The target is ferredoxin from a Candidatus Woesearchaeota archaeon.

Target sequence: MGKKYKIIYDKKGCIGGTICADVAPDFWKMEGDIATLTKPSAQKNEEYEELIIDEKDLQINIEAAEGCPVYVIKIIDLETGEQIVPKPR

Starting nanobody, numbered sequentially: EVQLVESGGGLVQPGGSLRLSCTTSTSLYSIDLMGWYRQAPGKQRELVASIDKDGFRAYADSMKGRFTISRDNARNTVFLEMNNLTTEDTAVYYCNAVEILIHEPNERYWGQGTQVTVSS

Computed backbone of the complex, before any changes:
């Protein structure tokens, strides 16, 4: 129920920060120097991870993403394809 | 660049049904989100429905239950089935494609539109 969003995380762009795991520990954890999504439904490969989240989880993941370098974490509105994070320029 | 061609519009009576088609110039597997929008005269373009590459569907609240979006990956075609149409559904319907790009803003592409007219 409600709107859905997609997190797209570029693992190769990760610089070892812990901000997303500190801000949103239910969604992010550190595996060595690299953050990874915690949810079992996340789709992962060597280059990136993806996760569909509900609207209730949007704000905390925005805050996590804003603590990271631009484009390491993208959040997309799955209704419209609008980029929520990073904000469109 | 992704090119989109809509078809299936036309004149229909209230209560009737139409099926719109949108054929893409590239594989649907490479397009992250397909959508249908509509624009009635004097109104802003509004989302009708969308479907992502994994089959997740979203509908505008007013369309839920009457419209169905689907995809045929083998034919690079996305469909909008519209049922129980009313005159308020009269609009030009546009197909939309979004490519999500890593490290870049997303790219968005539009078709030319197909007219749907619901009239007695």
């Amino acid at each position: 129920m409600g709107k859905k969003y997609k997190i797209i995380y570029d693992k190769k762009g990760c610089i070892g920060g812990t901000i997303c795991a500190d801000v949103a520990p239910d969604f992010w954890k550190m595996e060595g120097d690299i953050a990874t999504l915690t949810k079992p439904s996340a789709q992962k490969n060597e280059e990136y991870e993806e996760l569909i989240i509900d609207e209730k989880d949007l704000q905390i993941n925005i805050e996590a993403a804003e603590g990271c370098p631009v484009y390491v974490i993208k959040i997309i509105d799955l209704e419209t394809g609008e980029q929520i994070v990073p904000k469109p320029r | 660049e992704v090119q989109l061609v809509e078809s299936g519009g036309g004149l229909v009576q209230p209560g009737g049904s139409l099926r719109l088609s949108c054929t893409t110039s590239t594989s649907l597997y490479s397009i992250d989100l397909m959508g249908w929008y509509r624009q009635a005269p004097g109104k802003q373009r509004e989302l009708v429905a969308s479907i992502d590459k994994d089959g997740f569907r979203a509908y505008a609240d007013s369309m839920k239950g009457r419209f169905t979006i689907s995809r045929d990956n083998a034919r690079n075609t996305v469909f909008l089935e519209m049922n129980n149409l009313t005159t308020e559904d009269t609009a030009v319907y546009y197909c939309n494609a979004v490519e999500i790009l890593i490290h870049e803003p997303n790219e968005r592409y539009w078709g030319q539109g197909t007219q749907v007219t619901v009239s007695s």

All structures and binding effects described here are computed predictions, not measurements.

## Mutant 1

The binder's Leu101 backbone hydrogen-bonds to target Lys74, and its Arg108 to the backbone of target Thr80. What will Leu101→Phe + Arg108→Asn do?

Prediction: Computed affinity decreases against the starting design, our template, and no reliable binding pose emerges. Asparagine may be too short to reach Thr80.

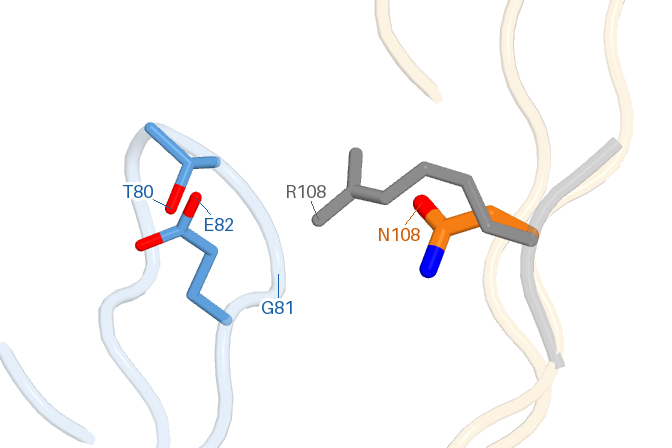
Arg108→Asn near target Thr80 and Gly81, with the old side chain gray, the new one orange and target residues blue. Each close-up shows one of several predicted models, with close polar atoms joined by dashes; only those that persist from model to model count as bonds in the text.

## Mutant 2

Binder Leu33 rests against target Leu78 and Thr80, while Ser50 hydrogen-bonds to the target backbone at Leu78 and Glu79. How does Leu33→Phe + Ser50→Gly fare?

Prediction: Modelled affinity decreases, and the binder's placement is uncertain. Glycine lacks serine's hydroxyl, and phenylalanine may crowd the target loop.

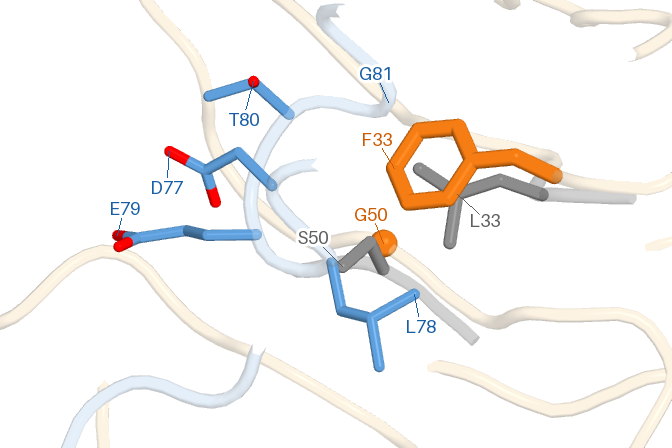
Leu33→Phe + Ser50→Gly beside target Leu78, Glu79 and Thr80.

## Mutant 3

Binder Leu33 and Ser50 hold that loop, whereas Pro105 only grazes target Lys74 and Gln83. What about Leu33→Ala + Ser50→Asn + Pro105→Tyr?

Prediction: Expected affinity decreases, with no dependable pose. Alanine probably sacrifices packing, and replacing proline may loosen CDR3.

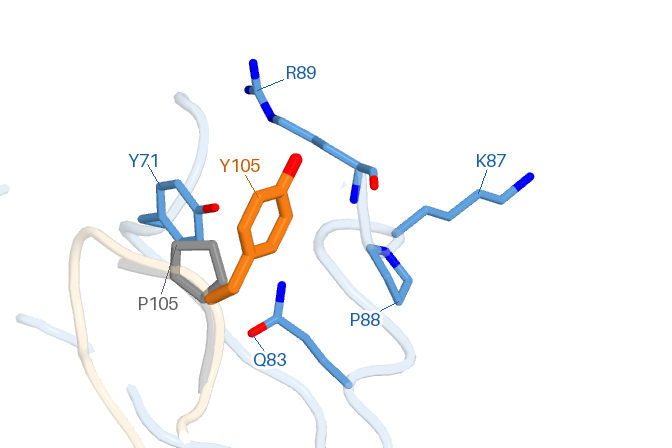
Pro105→Tyr overlaid on the template's pose, near target Tyr71 and Gln83.

## Mutant 4

Binder His103 hydrogen-bonds to target Asp10, and Arg108 to the target's Thr80 backbone. What follows from His103→Leu + Arg108→Ser?

Prediction: Computed affinity decreases. The pose is unresolved, but both bonds are plausibly lost: leucine's side chain cannot hydrogen-bond, and serine has little reach.

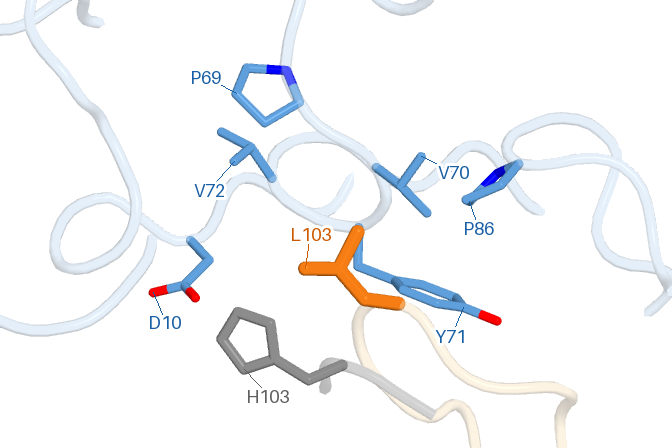
His103→Leu overlaid on the template's pose, near target Asp10 and Tyr71.

## Mutant 5

Binder Ser50 bonds to the target loop's backbone, and Phe56 lies against target Lys4 and Leu78. Where does Ser50→Ile + Phe56→Tyr lead?

Prediction: To a decrease in modelled affinity, without a trustworthy pose. Tyrosine preserves the ring, so the likelier cause is bulky, nonpolar isoleucine replacing a small hydrogen-bonding residue.

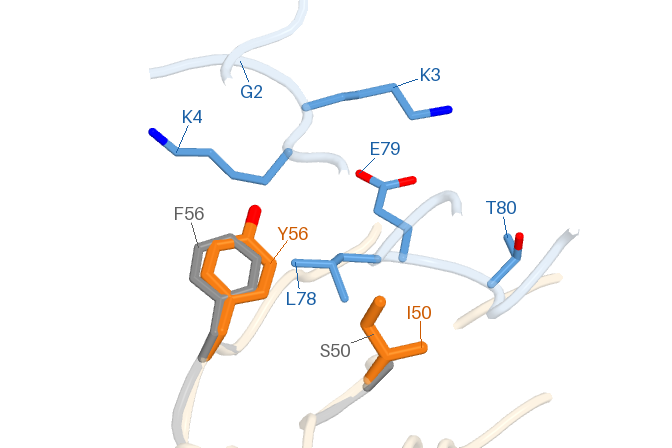
Ser50→Ile + Phe56→Tyr overlaid on the template's pose, near target Lys4, Leu78 and Glu79.

## Mutant 6

Binder Asp54 forms a salt bridge with target Lys6 but sits near the target's like-charged Glu50. Binder Leu101 bonds through its backbone to target Lys74. What does Asp54→Glu + Leu101→Ser do?

Prediction: Computed affinity increases, making this the template. Ser101 keeps the backbone bond, while Glu54 merely brushes target Gln43 and binder Lys53 loses its bridge to Glu50. Binder Ile102 gains packing with target Tyr48, and Asn106 a hydrogen bond to target Gln83, so better CDR3 seating may outweigh the lost bridges.

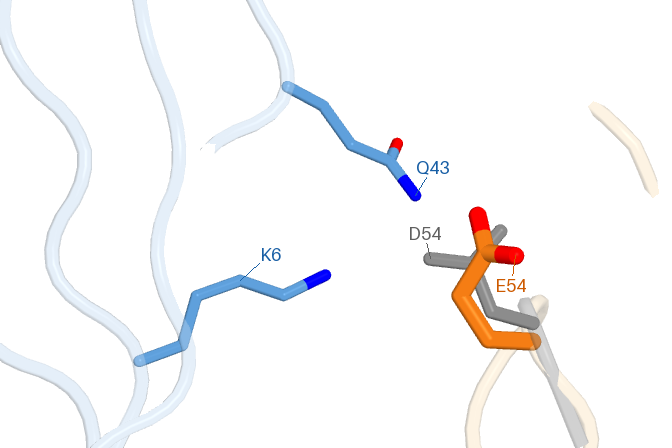
Asp54→Glu with target Lys6 and Gln43.

## Mutant 7

Binder Asp52 now only skims target Lys6 and Leu78, Glu54 brushes target Gln43, and Ala58 meets target Glu79. How about Asp52→Asn + Glu54→Ala + Ala58→His?

Prediction: Expected affinity decreases, and no pose is convincing. Histidine may crowd Glu79, and removing both acids may weaken attraction to Lys6.

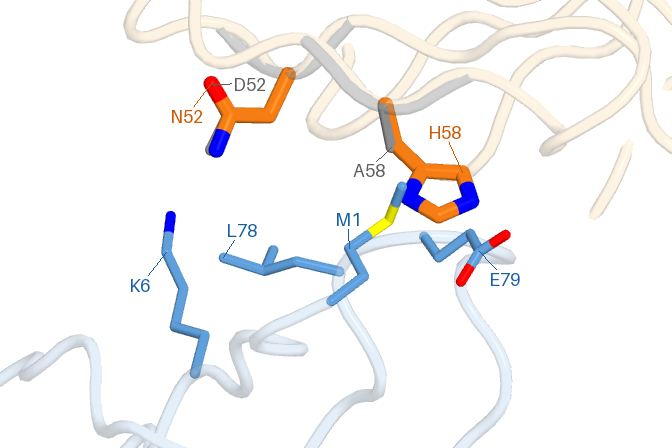
Asp52→Asn + Ala58→His overlaid on the template's pose, near target Lys6 and Glu79.

## Mutant 8

Binder Leu33 contacts target Thr80, Val98 grazes target Thr80 and Gly81, and Ser101's backbone bonds to target Lys74. What comes of Leu33→Asn + Val98→Leu + Ser101→Asp?

Prediction: A large decrease in modelled affinity, with no reliable placement. Polar asparagine may be a poor substitute for leucine's hydrophobic packing, though no swap is isolated.

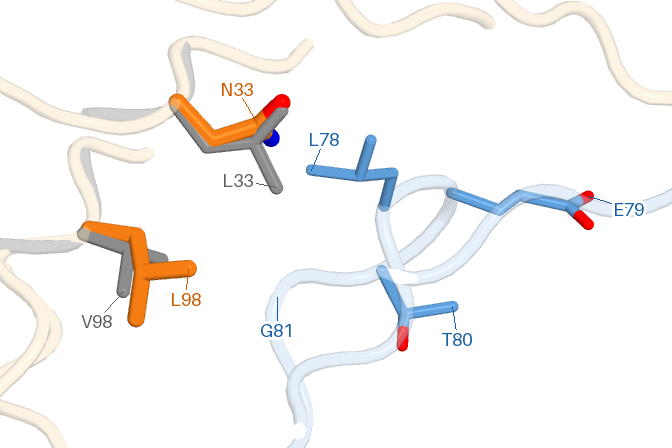
Leu33→Asn + Val98→Leu overlaid on the template's pose, near target Thr80 and Gly81.

## Mutant 9

Binder Asp52 lightly touches target Lys6 and Leu78, and binder Glu99 has no lasting target contact. What happens with Asp52→Ala + Glu99→Leu?

Prediction: Computed affinity increases greatly, and both swaps enter the template. Neither new residue holds a target contact, but binder Glu54 now bridges to Lys6 and lies against target Ile52, although binder Lys53 nears the like-charged Lys6. Removing a neighboring acid may let Glu54 settle; the contacts do not explain any contribution from Leu99.

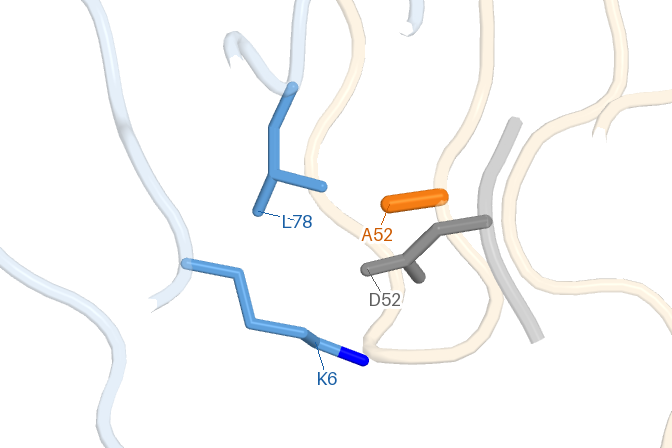
Asp52→Ala with target Lys6 and Leu78.

## Mutant 10

Binder Leu33 covers target Leu78 and Thr80, while Glu54 pairs with target Lys6 near target Glu50 and Ile52. How does Leu33→Arg + Glu54→Lys compare?

Prediction: Modelled affinity decreases sharply, leaving the pose uncertain. Lysine probably repels Lys6, and arginine brings charge to a hydrophobic contact.

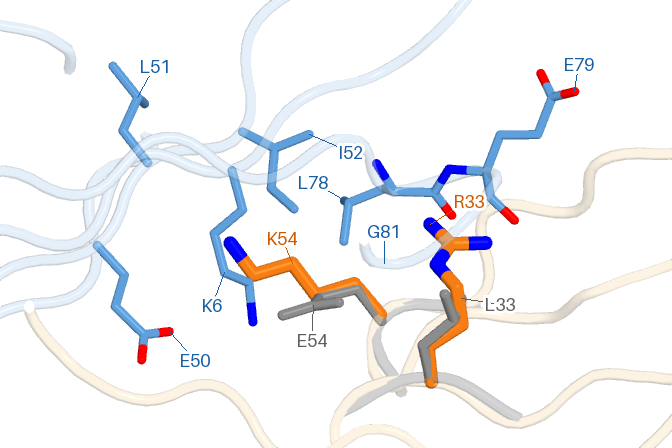
Leu33→Arg + Glu54→Lys overlaid on the template's pose, near target Lys6, Glu50 and Leu78.

## Mutant 11

Binder Ser30 has no consistent target partner, and Phe56 leans on target Lys4 and Ile52. What is the effect of Ser30→Asn + Phe56→Val?

Prediction: Expected affinity is essentially unchanged, and the template stays. Asn30 remains unengaged, Val56 retains Lys4, and binder Ile102 picks up target Ile8. The aromatic ring seems dispensable.

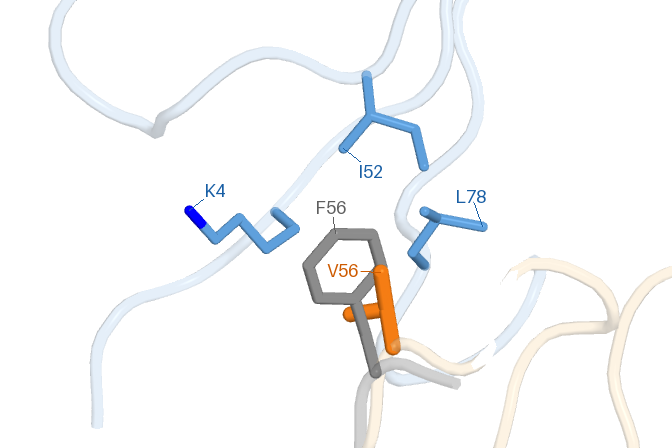
Phe56→Val with target Lys4, Ile52 and Leu78.

## Mutant 12

Binder Ala52 lacks a steady partner, Phe56 meets target Lys4 and Ile52, and Asn106 hydrogen-bonds to target Lys74 and Gln83. What about Ala52→Ile + Phe56→Ile + Asn106→Ser?

Prediction: Computed affinity decreases. Binder Ile52 reaches target Leu78, which binder Leu33 releases, and Ile56 touches target Ile52. Ser106 disengages, and the lost hydrogen bonds may cost more than the new packing returns.

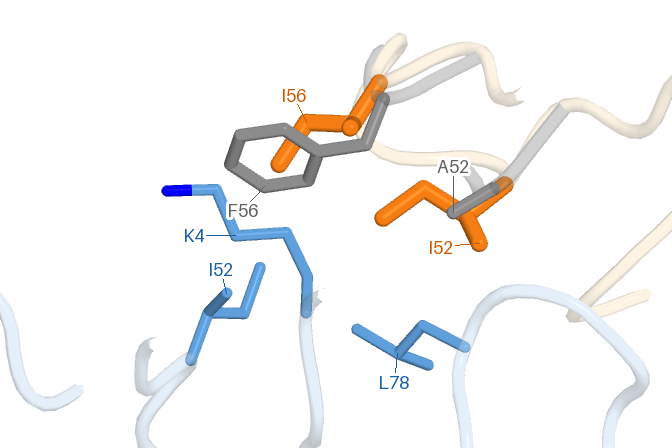
Ala52→Ile + Phe56→Ile with target Lys4, Ile52 and Leu78.

## Mutant 13

With binder Ala52 and Phe56 as before, and Ile102 against target Asp10 and Tyr48, what does Ala52→Tyr + Phe56→Pro + Ile102→Ser bring?

Prediction: A steep decrease in modelled affinity. Tyr52 hydrogen-bonds to target Lys6 and contacts target Leu78, Pro56 keeps target Lys4, and Ser102 keeps only Tyr48. Binder Glu54 loses its salt bridge and packing, perhaps because tyrosine displaces it or proline distorts CDR2.

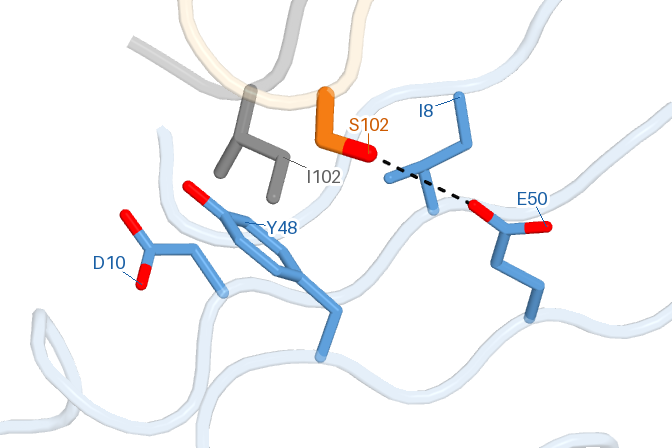
Ile102→Ser with target Ile8, Asp10 and Tyr48.

## Mutant 14

Binder Val98 sits against target Gly81, and Arg108 bonds to the target's Thr80 backbone. How will Val98→Ile + Arg108→Pro fare?

Prediction: Expected affinity decreases greatly. Ile98 keeps Gly81, but Pro108 disengages, and binder Asn106 trades target Lys74 and Gln83 for the Gly81 backbone. Proline cannot donate a hydrogen bond and may also reshape CDR3.

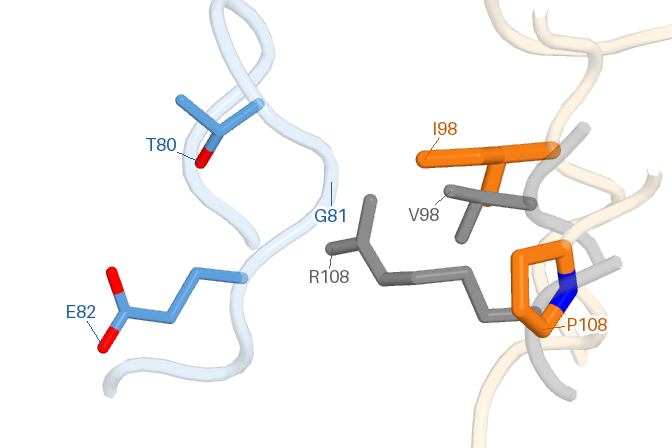
Val98→Ile + Arg108→Pro with target Thr80 and Gly81.

## Mutant 15

Binder Arg57 has no stable target contact, Ala58 meets target Glu79, and Ser101's backbone bonds to target Lys74. What follows from Arg57→Ile + Ala58→Ser + Ser101→Ala?

Prediction: Computed affinity increases, and this mutant becomes the template. Ile57 stays unengaged, while Ser58 and Ala101 keep the same partners, so these contacts leave the gain unexplained.

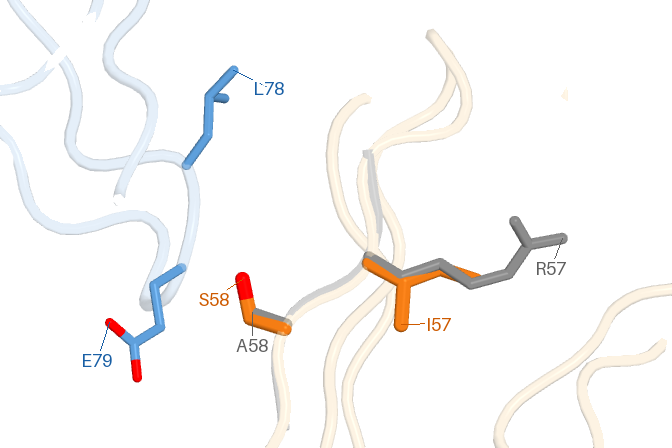
Arg57→Ile + Ala58→Ser with target Leu78 and Glu79.

## Mutant 16

Binder Ser50 hydrogen-bonds to the target's Glu79 backbone, and Val98 touches target Gly81. Where does Ser50→Asn + Val98→Gln lead?

Prediction: Modelled affinity decreases steeply. Both contacts survive, and Gln98 adds a bond to the Gly81 backbone, but binder Leu33 and Leu47 lose their packing along target Leu78 to Thr80. The longer polar side chains may prop the surfaces apart.

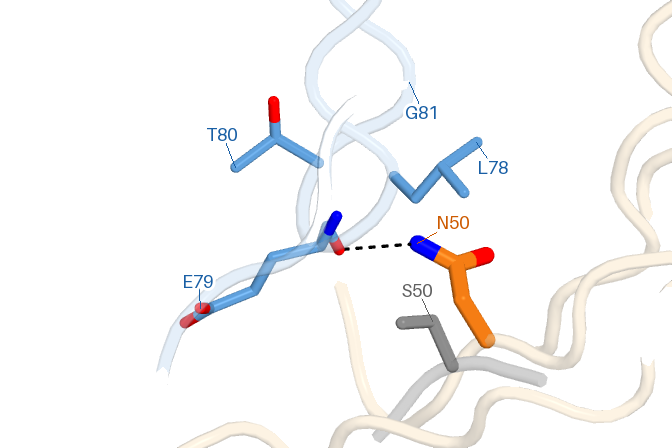
Ser50→Asn with target Leu78, Glu79 and Thr80.

## Mutant 17

Binder Phe56 contacts target Lys4 and Ile52, Ile102 contacts target Asp10 and Tyr48, and Arg108 bonds to target Thr80. What will Phe56→Leu + Ile102→Leu + Arg108→His do?

Prediction: Expected affinity decreases greatly. Leu56 meets target Lys4 and Leu78, Leu102 meets target Ile8 and Asp10, and His108 only grazes the Thr80 loop. Losing arginine's bond may matter, as may the broken links from binder Asp32 to target Lys6 and binder Asn106 to target Gln83.

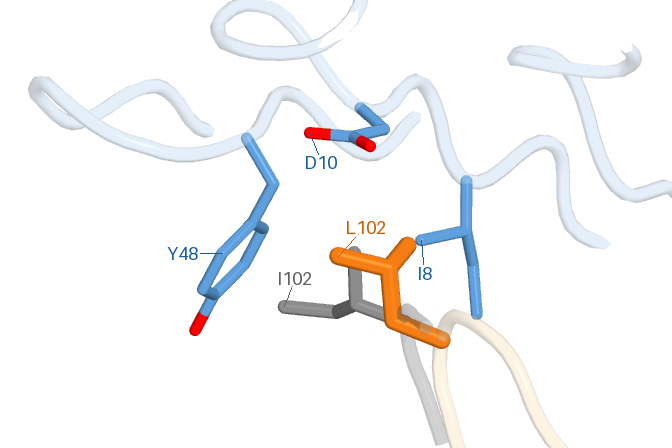
Ile102→Leu with target Ile8, Asp10 and Tyr48.

## Mutant 18

Binder Asp32 forms a salt bridge with target Lys6, and Leu33 covers target Leu78 and Thr80. What comes of Asp32→Tyr + Leu33→His?

Prediction: A large decrease in computed affinity, with no dependable pose. Tyrosine lacks the negative charge, and polar histidine probably packs less well than leucine.

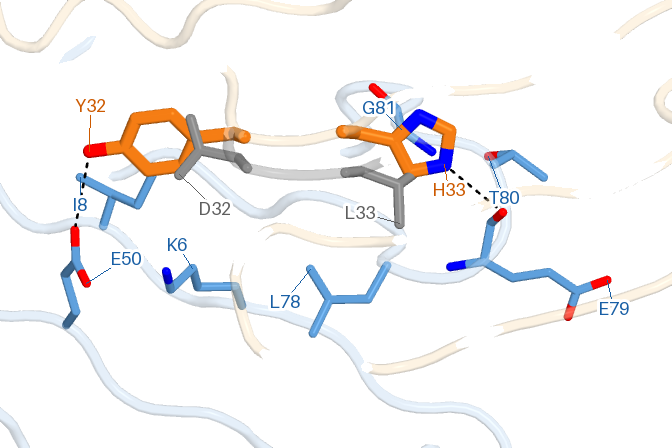
Asp32→Tyr + Leu33→His with target Lys6, Leu78 and Thr80.

## What the target wants

Mutant 15 is best overall, with predicted affinity far above the start. It carries Asp52→Ala + Asp54→Glu + Arg57→Ile + Ala58→Ser + Glu99→Leu + Leu101→Ala.

Final sequence: EVQLVESGGGLVQPGGSLRLSCTTSTSLYSIDLMGWYRQAPGKQRELVASIAKEGFISYADSMKGRFTISRDNARNTVFLEMNNLTTEDTAVYYCNAVLIAIHEPNERYWGQGTQVTVSS

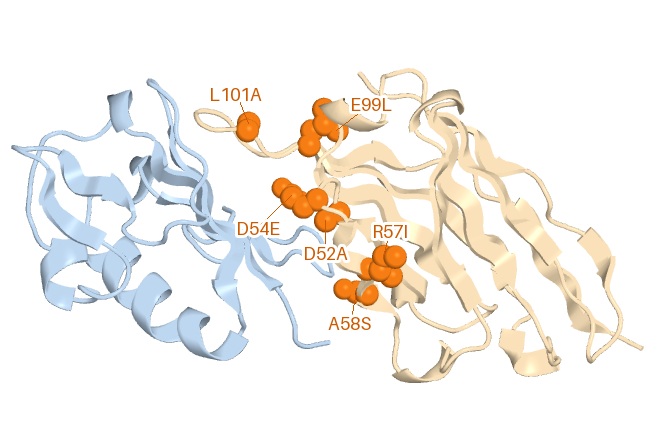
The final complex, target pale blue and binder pale orange, with side chains changed from the start as orange spheres.

Along the target's Leu78 to Gly81 loop, the predictions favor nonpolar packing from binder Leu33, Leu47 and Val98, with small Ser50 and long Arg108 hydrogen-bonding to the target backbone. Near target Lys6, they favor acids at binder positions 32 and 54, alanine at 52 and a hydrophobic residue at 56.

In CDR3, they favor Ile100 against target Ile8 and Ile76, Ile102 against target Asp10 and Tyr48, and polar His103 and Asn106 for hydrogen bonds. Binder positions 101 and 104 hold target Lys74 through their backbones, and a small, neutral side chain suffices at 101.

Because swaps always come in groups, individual roles remain inferences. Still, the predictions argue against replacing binder Leu33, Ser50 or Arg108, reversing the charge at 54, or adding hydrogen bonds at the expense of existing packing.